Biochemist: The target is a Crp/Fnr family transcriptional regulator from Listeria: MFYETSEFKEWRSVFWNATRYEAGQICYKSSEANDDKVLLVRQGTLLVQVDNRRGEKVNTEILVEGELLNIETLIDQSSIWEIPNFIQYQVFALTPVTLYEVEKEFLLSHLYVEPRKYHHLFERSIMQLIHISFSNFISIQGTRLKVAWALFRIIGKVGVVSSQDPELVFIPPFVTQTFIAQLSNSGKARTNEAIKELSELDIIARWKPKCRLIHLGHLTRYLKQEIGD

The starting design is an 84-residue minibinder: MKKKFLKKVLKFYYKKAKSNGDEVKKELLEIADSFEKYVKEINSKSSLELALINSFRTKVDNFVEKNQKRVLKFLKRRIKKLEE

Here is the predicted structure of the unmutated complex.
């Protein structure tokens, strides 16, 4: 990673600083943004949340180590391509978090010094775009498929492969039924029903408050069968 | 931090930024190729996602060249401040 290089580290206090947050804290509000800084996740897990017109909260994305909270600040915008300022989002810490607040100009400068070290940053960003595009494709489907897709996205961000069986993946305790409903943009009752159905299909191997275990191979096959035709 | 050391490092950054545009372009295009392969493996009929990747490819040259100019201006300004 680019932030592990000696060149990046020696610029501490000149072009970047580290800030720590506790679980539950708001780390970023787009409404209060400083356009000359980018926020990089050094450690921890965060949730991107948008308020809709009715004041309902929609979970849009999980952010993990190596990702940016406010990548749009790197995009040169004109009036026709400007991200609308009436679309506001906030980022919350789901765990203890360390963020690097990096001056945008320094980040861009360092890209030219160590281009290969930025591979992971761009890879994660493009993967996220692709997954959001697929989410639009899934949005008109039934709740079961929307929940399955949400689980797939969660595993890719925070899944921990079982040491006992490489096809089984644990997901963290913060991934509740409510969390999944908000991420899949689905009703709570319908989401609970979908979780039961996915358990019956042996896609969810275990669904307990302290142990949530997903069969990744079965999940992937299900998604390909439901989407691929 | 010593002004002499910081100035030396900023001049190194300036030299690299001036000469390394092609390496940045190469890296971005390699990522696009990797993702085209990934998208095709998931769904061979992923026309929207493939179009997004191809759109990204068409913007790489301009992105790198525009930001290169911006970066060089920034570094020159910071070096000049240290010489004052």
């Amino acid at each position: 990673m680019f932030y592990e290089t000696s060149e990046f580290k020696e610029w501490r206090s000149v072009f970047w600083n580290a800030t720590r947050y506790e679980a539950g804290q708001i780390c970023y509000k787009s409404s209060e943004a400083n356009d000359d800084k980018v926020l990089l996740v050094r450690q921890g897990t965060l949730l991107v949340q948008v308020d809709n017109r009715r004041g309902e909260k929609v979970n849009t994305e999980i952010l993990v180590e190596g990702e940016l909270l406010n990548i749009e600040t790197l995009i040169d915008q004109s009036s026709i391509w400007e991200i609308p300022n009436f679309i506001q989002y906030q980022v919350f810490a789901l765990t203890p978090v360390t963020l690097y607040e990096v001056e945008k100009e320094f980040l861009l400068s360092h890209l030219y010094v160590e281009p290969r070290k930025y591979h992971h940053l761009f890879e994660r960003s493009i993967m996220q775009l692709i997954h959001i595009s697929f989410s639009n494709f899934i949005s008109i489907q039934g709740t079961r498929l929307k929940v399955a897709w949400a689980l797939f996205r969660i595993i890719g961000k925070v899944g921990v492969v079982s040491s006992q069986d490489p096809e089984l993946v644990f997901i963290p305790p913060f991934v509740t039924q409510t969390f999944i409903a908000q991420l899949s943009n689905s009703g709570k009752a319908r989401t609970n029903e979908a979780i039961k159905e996915l358990s019956e299909l042996d896609i969810i191997a275990r669904w307990k408050p302290k142990c949530r275990l997903i069969h990744l191979g079965h999940l992937t096959r299900y998604l390909k069968q439901e989407i691929g035709d | 931090m010593k002004k002499k050391f910081l100035k030396k490092v900023l001049k190194f950054y300036y030299k690299k930024a001036k000469s390394n545009g092609d390496e940045v372009k190469k890296e971005l295009l390699e990522i696009a190729d990797s993702f085209e392969k990934y998208v095709k493996e998931i769904n061979s009929k992923s026309s929207l996602e493939l179009a997004l990747i191809n759109s990204f490819r068409t913007k790489v040259d301009n992105f790198v060249e525009k930001n290169q100019k911006r970066v060089l201006k920034f570094l020159k300004r910071r070096i000049k401040k240290l010489e004052e």

How does it sit?

Structural biologist: All structures and effects here are computed, not measured. Two binder helices lie across a largely helical surface. Binder Y13, V24 and V71 gather around target S109 to P115, while F35 lies against target I126, M127 and I130. Binder E27 and R70 form salt bridges with target R116 and E105, respectively.

Biochemist: What happens in the first trial, with V9F, E27K, L52Y and K66Q?

Structural biologist: They are expected to reduce affinity. Binder K27 puts a positive charge beside target R116, replacing a salt bridge, and Q66 loses the bridge to target D76. Those losses probably outweigh the new aromatic contacts.

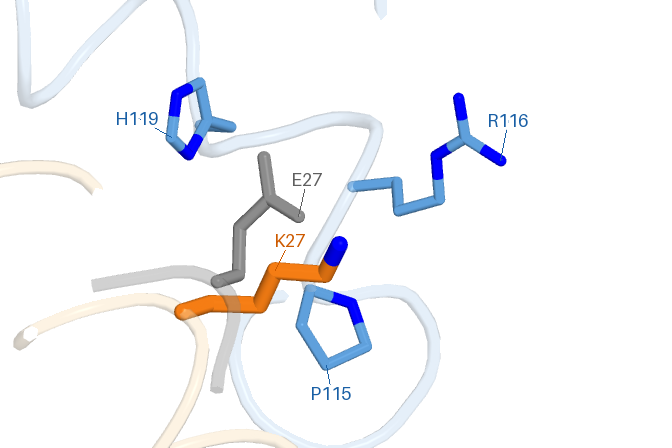
E27K beside target P115, R116 and H119, with the old side chain gray, the new one orange and target residues blue. Throughout, dashed lines are the polar contacts of just the one model drawn; the text goes by what most predictions agree on, which may be fewer bonds.

Biochemist: And L10V, Y38L and K66N?

Structural biologist: Predicted affinity falls. Binder L38 touches target I130 but cannot replace tyrosine's hydrogen bond to H131. Binder position 10 trades target W11 for F15, and the bridge to target D76 disappears, so several losses may contribute.

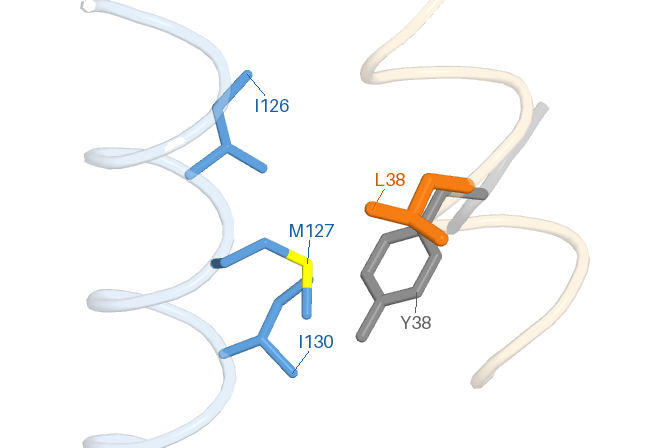
Y38L near target I126, M127 and I130, with the old binder laid onto the new pose.

Biochemist: What about K16Y, A17M, E23N and V24S?

Structural biologist: A large drop in affinity is expected, and the binder cannot be placed reliably. Its A17 and V24 normally nestle against target Y112, where added bulk or a polar serine may fit poorly.

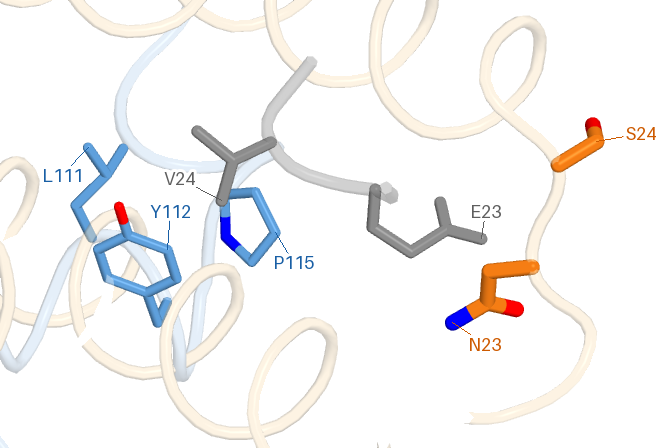
V24S and E23N laid onto the earlier pose, near target L111, Y112 and P115.

Biochemist: How do L6A, R70K and V71L fare?

Structural biologist: They are expected to reduce affinity sharply, leaving the pose uncertain. In the working design, binder L6 meets target W11, R70 pairs with target E105, and V71 fits against target L108, S109 and Y112. Charge is preserved, so side-chain size and shape may matter.

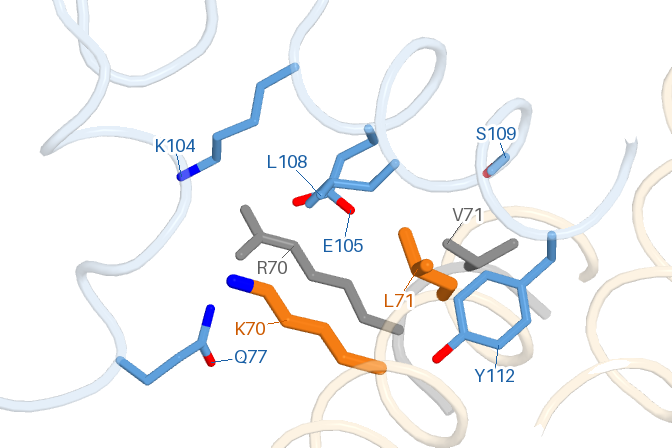
V71L and R70K with target K104, E105, L108, S109 and Y112.

Biochemist: And F35M with E49V?

Structural biologist: Modelled affinity is much lower, and the pose shifts. Binder M35 loses phenylalanine's contacts with target M127 and I130. Binder V49 cannot hydrogen-bond to target S133 and moves toward I126, L129 and I130, suggesting that a polar anchor is lost.

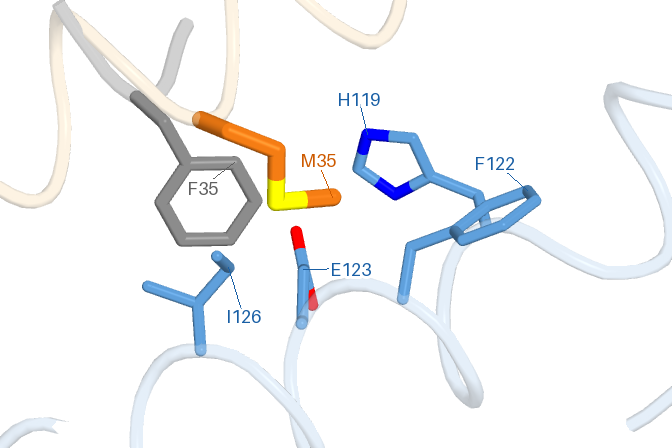
F35M near target F122, E123 and I126, with the old binder laid onto the new pose.

Biochemist: What do K16E and E41D do?

Structural biologist: This pair is expected to enhance affinity and enters the working design. Binder position 16 touches target V113 either way, but D41 gains a salt bridge to target K224. That is a plausible cause, though neither mutation is tested alone.

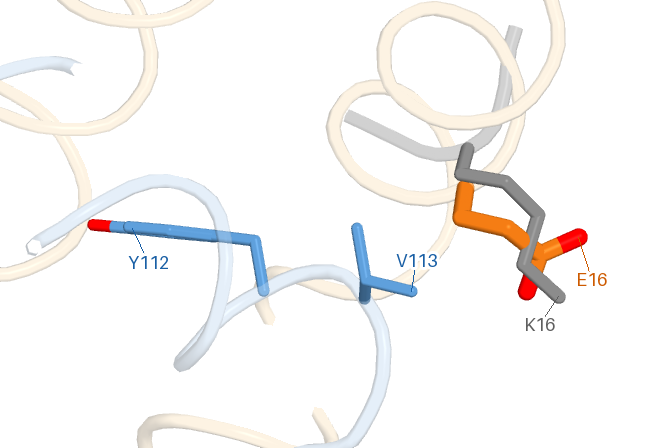
K16E beside target Y112 and V113.

Biochemist: Next, N20V, E23L, F35E and N67R?

Structural biologist: Affinity is predicted to fall steeply, with no dependable pose. F35E would put a negative charge beside target E123 and the nonpolar I126, M127 and I130, an unfavorable setting, although the other mutations may contribute.

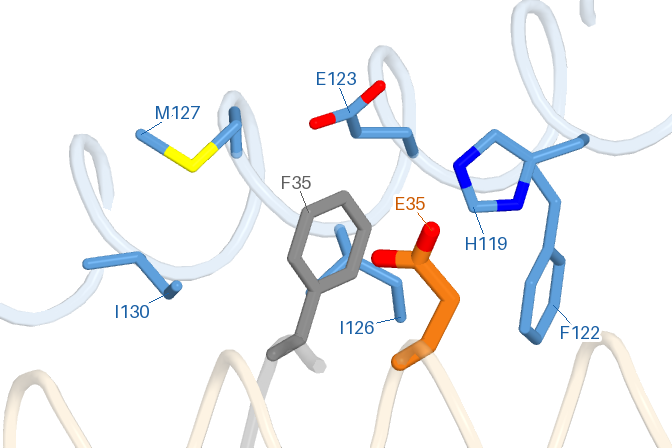
F35E among target E123, I126, M127 and I130.

Biochemist: What of F5Y, F12D, V24D and E49Y?

Structural biologist: They are expected to reduce affinity greatly, and the placement is unresolved. Binder F12 normally covers target V113, and V24 covers target L111, Y112 and P115. Burying aspartates there is probably costly because they must shed water.

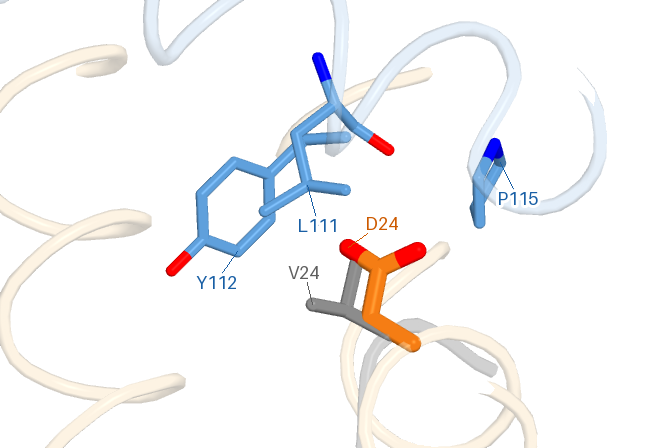
V24D laid onto the earlier pose, near target L111, Y112 and P115.

Biochemist: And A17L, I31S, N43F and L75T?

Structural biologist: Much weaker binding is predicted, without a trustworthy arrangement. Binder S31 would offer target H119 less surface than isoleucine does, and F43 lacks the amide that bonds to target I227's backbone. The cause remains uncertain.

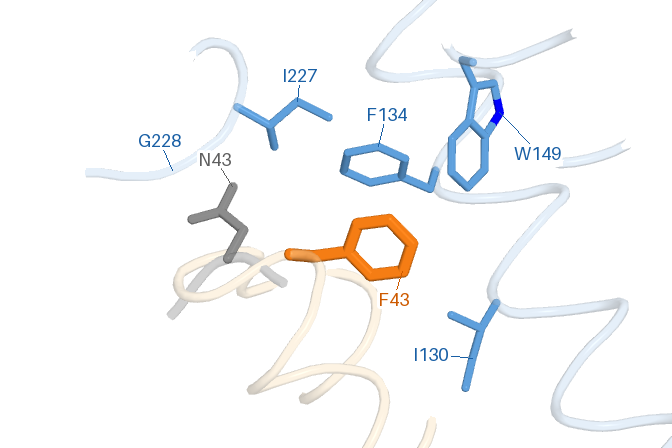
N43F near target F134, I227 and G228.

Biochemist: How about I31E with F74Y?

Structural biologist: Expected affinity drops substantially. Binder E31 hydrogen-bonds to target H119 but sits near the like-charged E123, and the bridge to target K224 is lost. Binder Y74 keeps its contacts and adds a hydrogen bond to target E103, making I31E the likelier culprit.

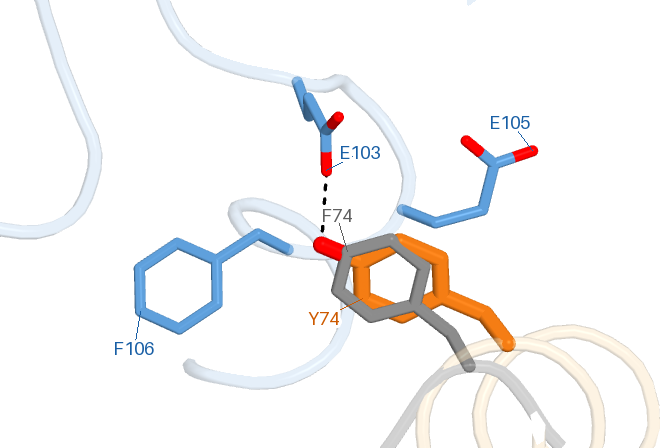
F74Y with target E103, E105 and F106.

Biochemist: What comes of L10Y and E49Y?

Structural biologist: Predicted affinity is essentially unchanged, so the working design stays. Binder Y10 adds contact with target F106, while Y49 stays against target S133 and F134, bonding to their backbone. Binder N43 loses its hydrogen bond, perhaps offsetting the gains.

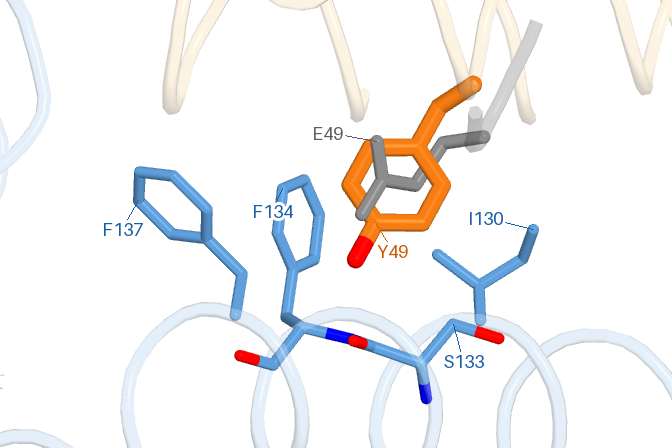
E49Y beside target I130, S133, F134 and F137.

Biochemist: And N43D, V71I and F74H?

Structural biologist: These are expected to reduce affinity markedly. Binder D43 lets go of target I227 and G228, H74 retains only target E105, and the bridge to target K224 disappears. Binder I71 keeps valine's partners, so the damage probably lies elsewhere.

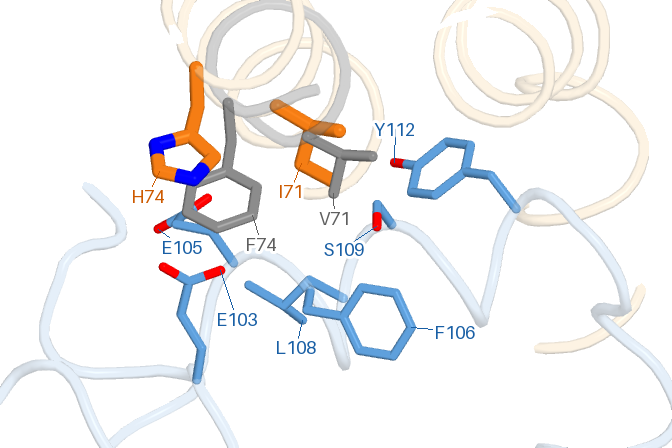
V71I and F74H near target E103, E105, F106, L108, S109 and Y112.

Biochemist: What about S55N, K59Q and F74W?

Structural biologist: Affinity is expected to rise, and all three are carried forward. Binder W74 keeps phenylalanine's partners, reaches target F15 and hydrogen-bonds to target E103. The other two positions make little or no contact, so the larger ring is the likeliest explanation, though it is not isolated.

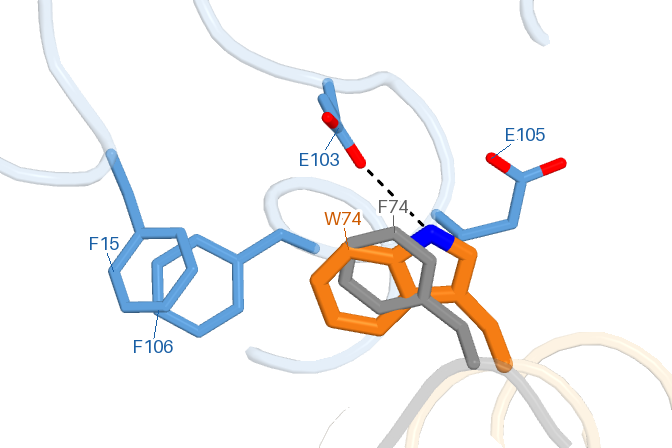
F74W with target F15, E103, E105 and F106.

Biochemist: How do F5E, N20G, F35L and L48S fare?

Structural biologist: They are expected to enhance affinity and join the working design. Binder L35 preserves phenylalanine's contacts, E5 and G20 give up most of their predecessors' contacts, and position 48 still only grazes the target. Elsewhere, binder E27 regains its hydrogen bond to target H119, but the contacts don't clearly explain the gain.

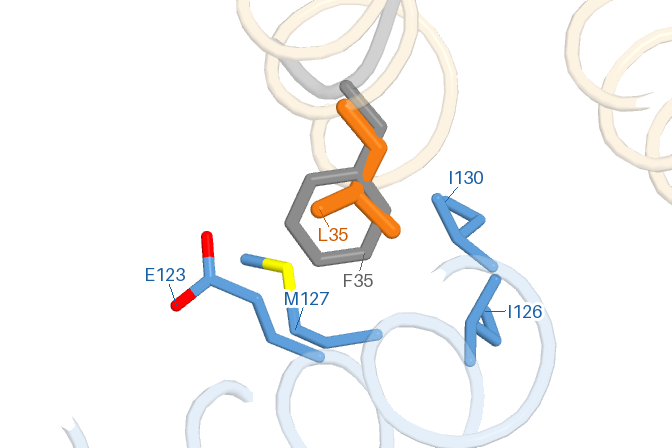
F35L against target E123, I126, M127 and I130.

Biochemist: And Y13R, E27A, I31Y and K66T?

Structural biologist: A large loss of affinity is predicted. Binder R13 hydrogen-bonds to target S109 and H110 but abandons F106 and V113. Binder A27 cannot bond to target H119, and Y31 leaves target H119 and F122. Position 66 has no steady partner either way. The new polar contacts apparently cannot repay the lost packing.

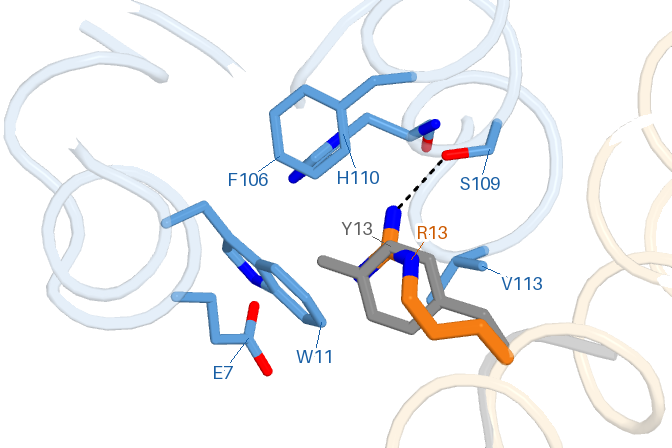
Y13R near target F106, S109, H110 and V113.

Biochemist: Which design is best overall?

Structural biologist: The one carrying F5E, K16E, N20G, F35L, E41D, L48S, S55N, K59Q and F74W: MKKKELKKVLKFYYKEAKSGGDEVKKELLEIADSLEKYVKDINSKSSSELALINNFRTQVDNFVEKNQKRVLKWLKRRIKKLEE

Its interface is confidently modelled, and its predicted affinity is far above the starting design's.

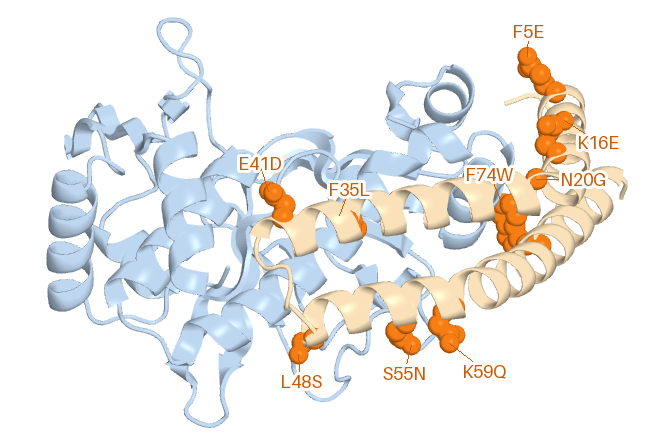
The final complex, with the target pale blue, the binder pale orange and side chains that differ from the start as orange spheres.

Biochemist: So what does this target want from a binder?

Structural biologist: Because the mutations come in groups, each preference is an inference. The predictions favor a nonpolar core: aromatic binder Y13 against target F106 and V113, compact binder A17, V24 and V71 around target Y112, and binder I31 with leucine or phenylalanine at 35 along target H119 to I130. A large aromatic at binder 74 suits target F15 and F106.

Around that core, they favor polar pairings of binder E27 with target H119, Y38 with H131, D41 with K224, and R70 with E105. Binder 49 accepts glutamate or tyrosine, both able to hydrogen-bond at target S133. They disfavor acidic or small polar residues at binder 24 and 31, an acid at 35, positive charge at 13 or 27, and trading close packing for extra hydrogen bonds.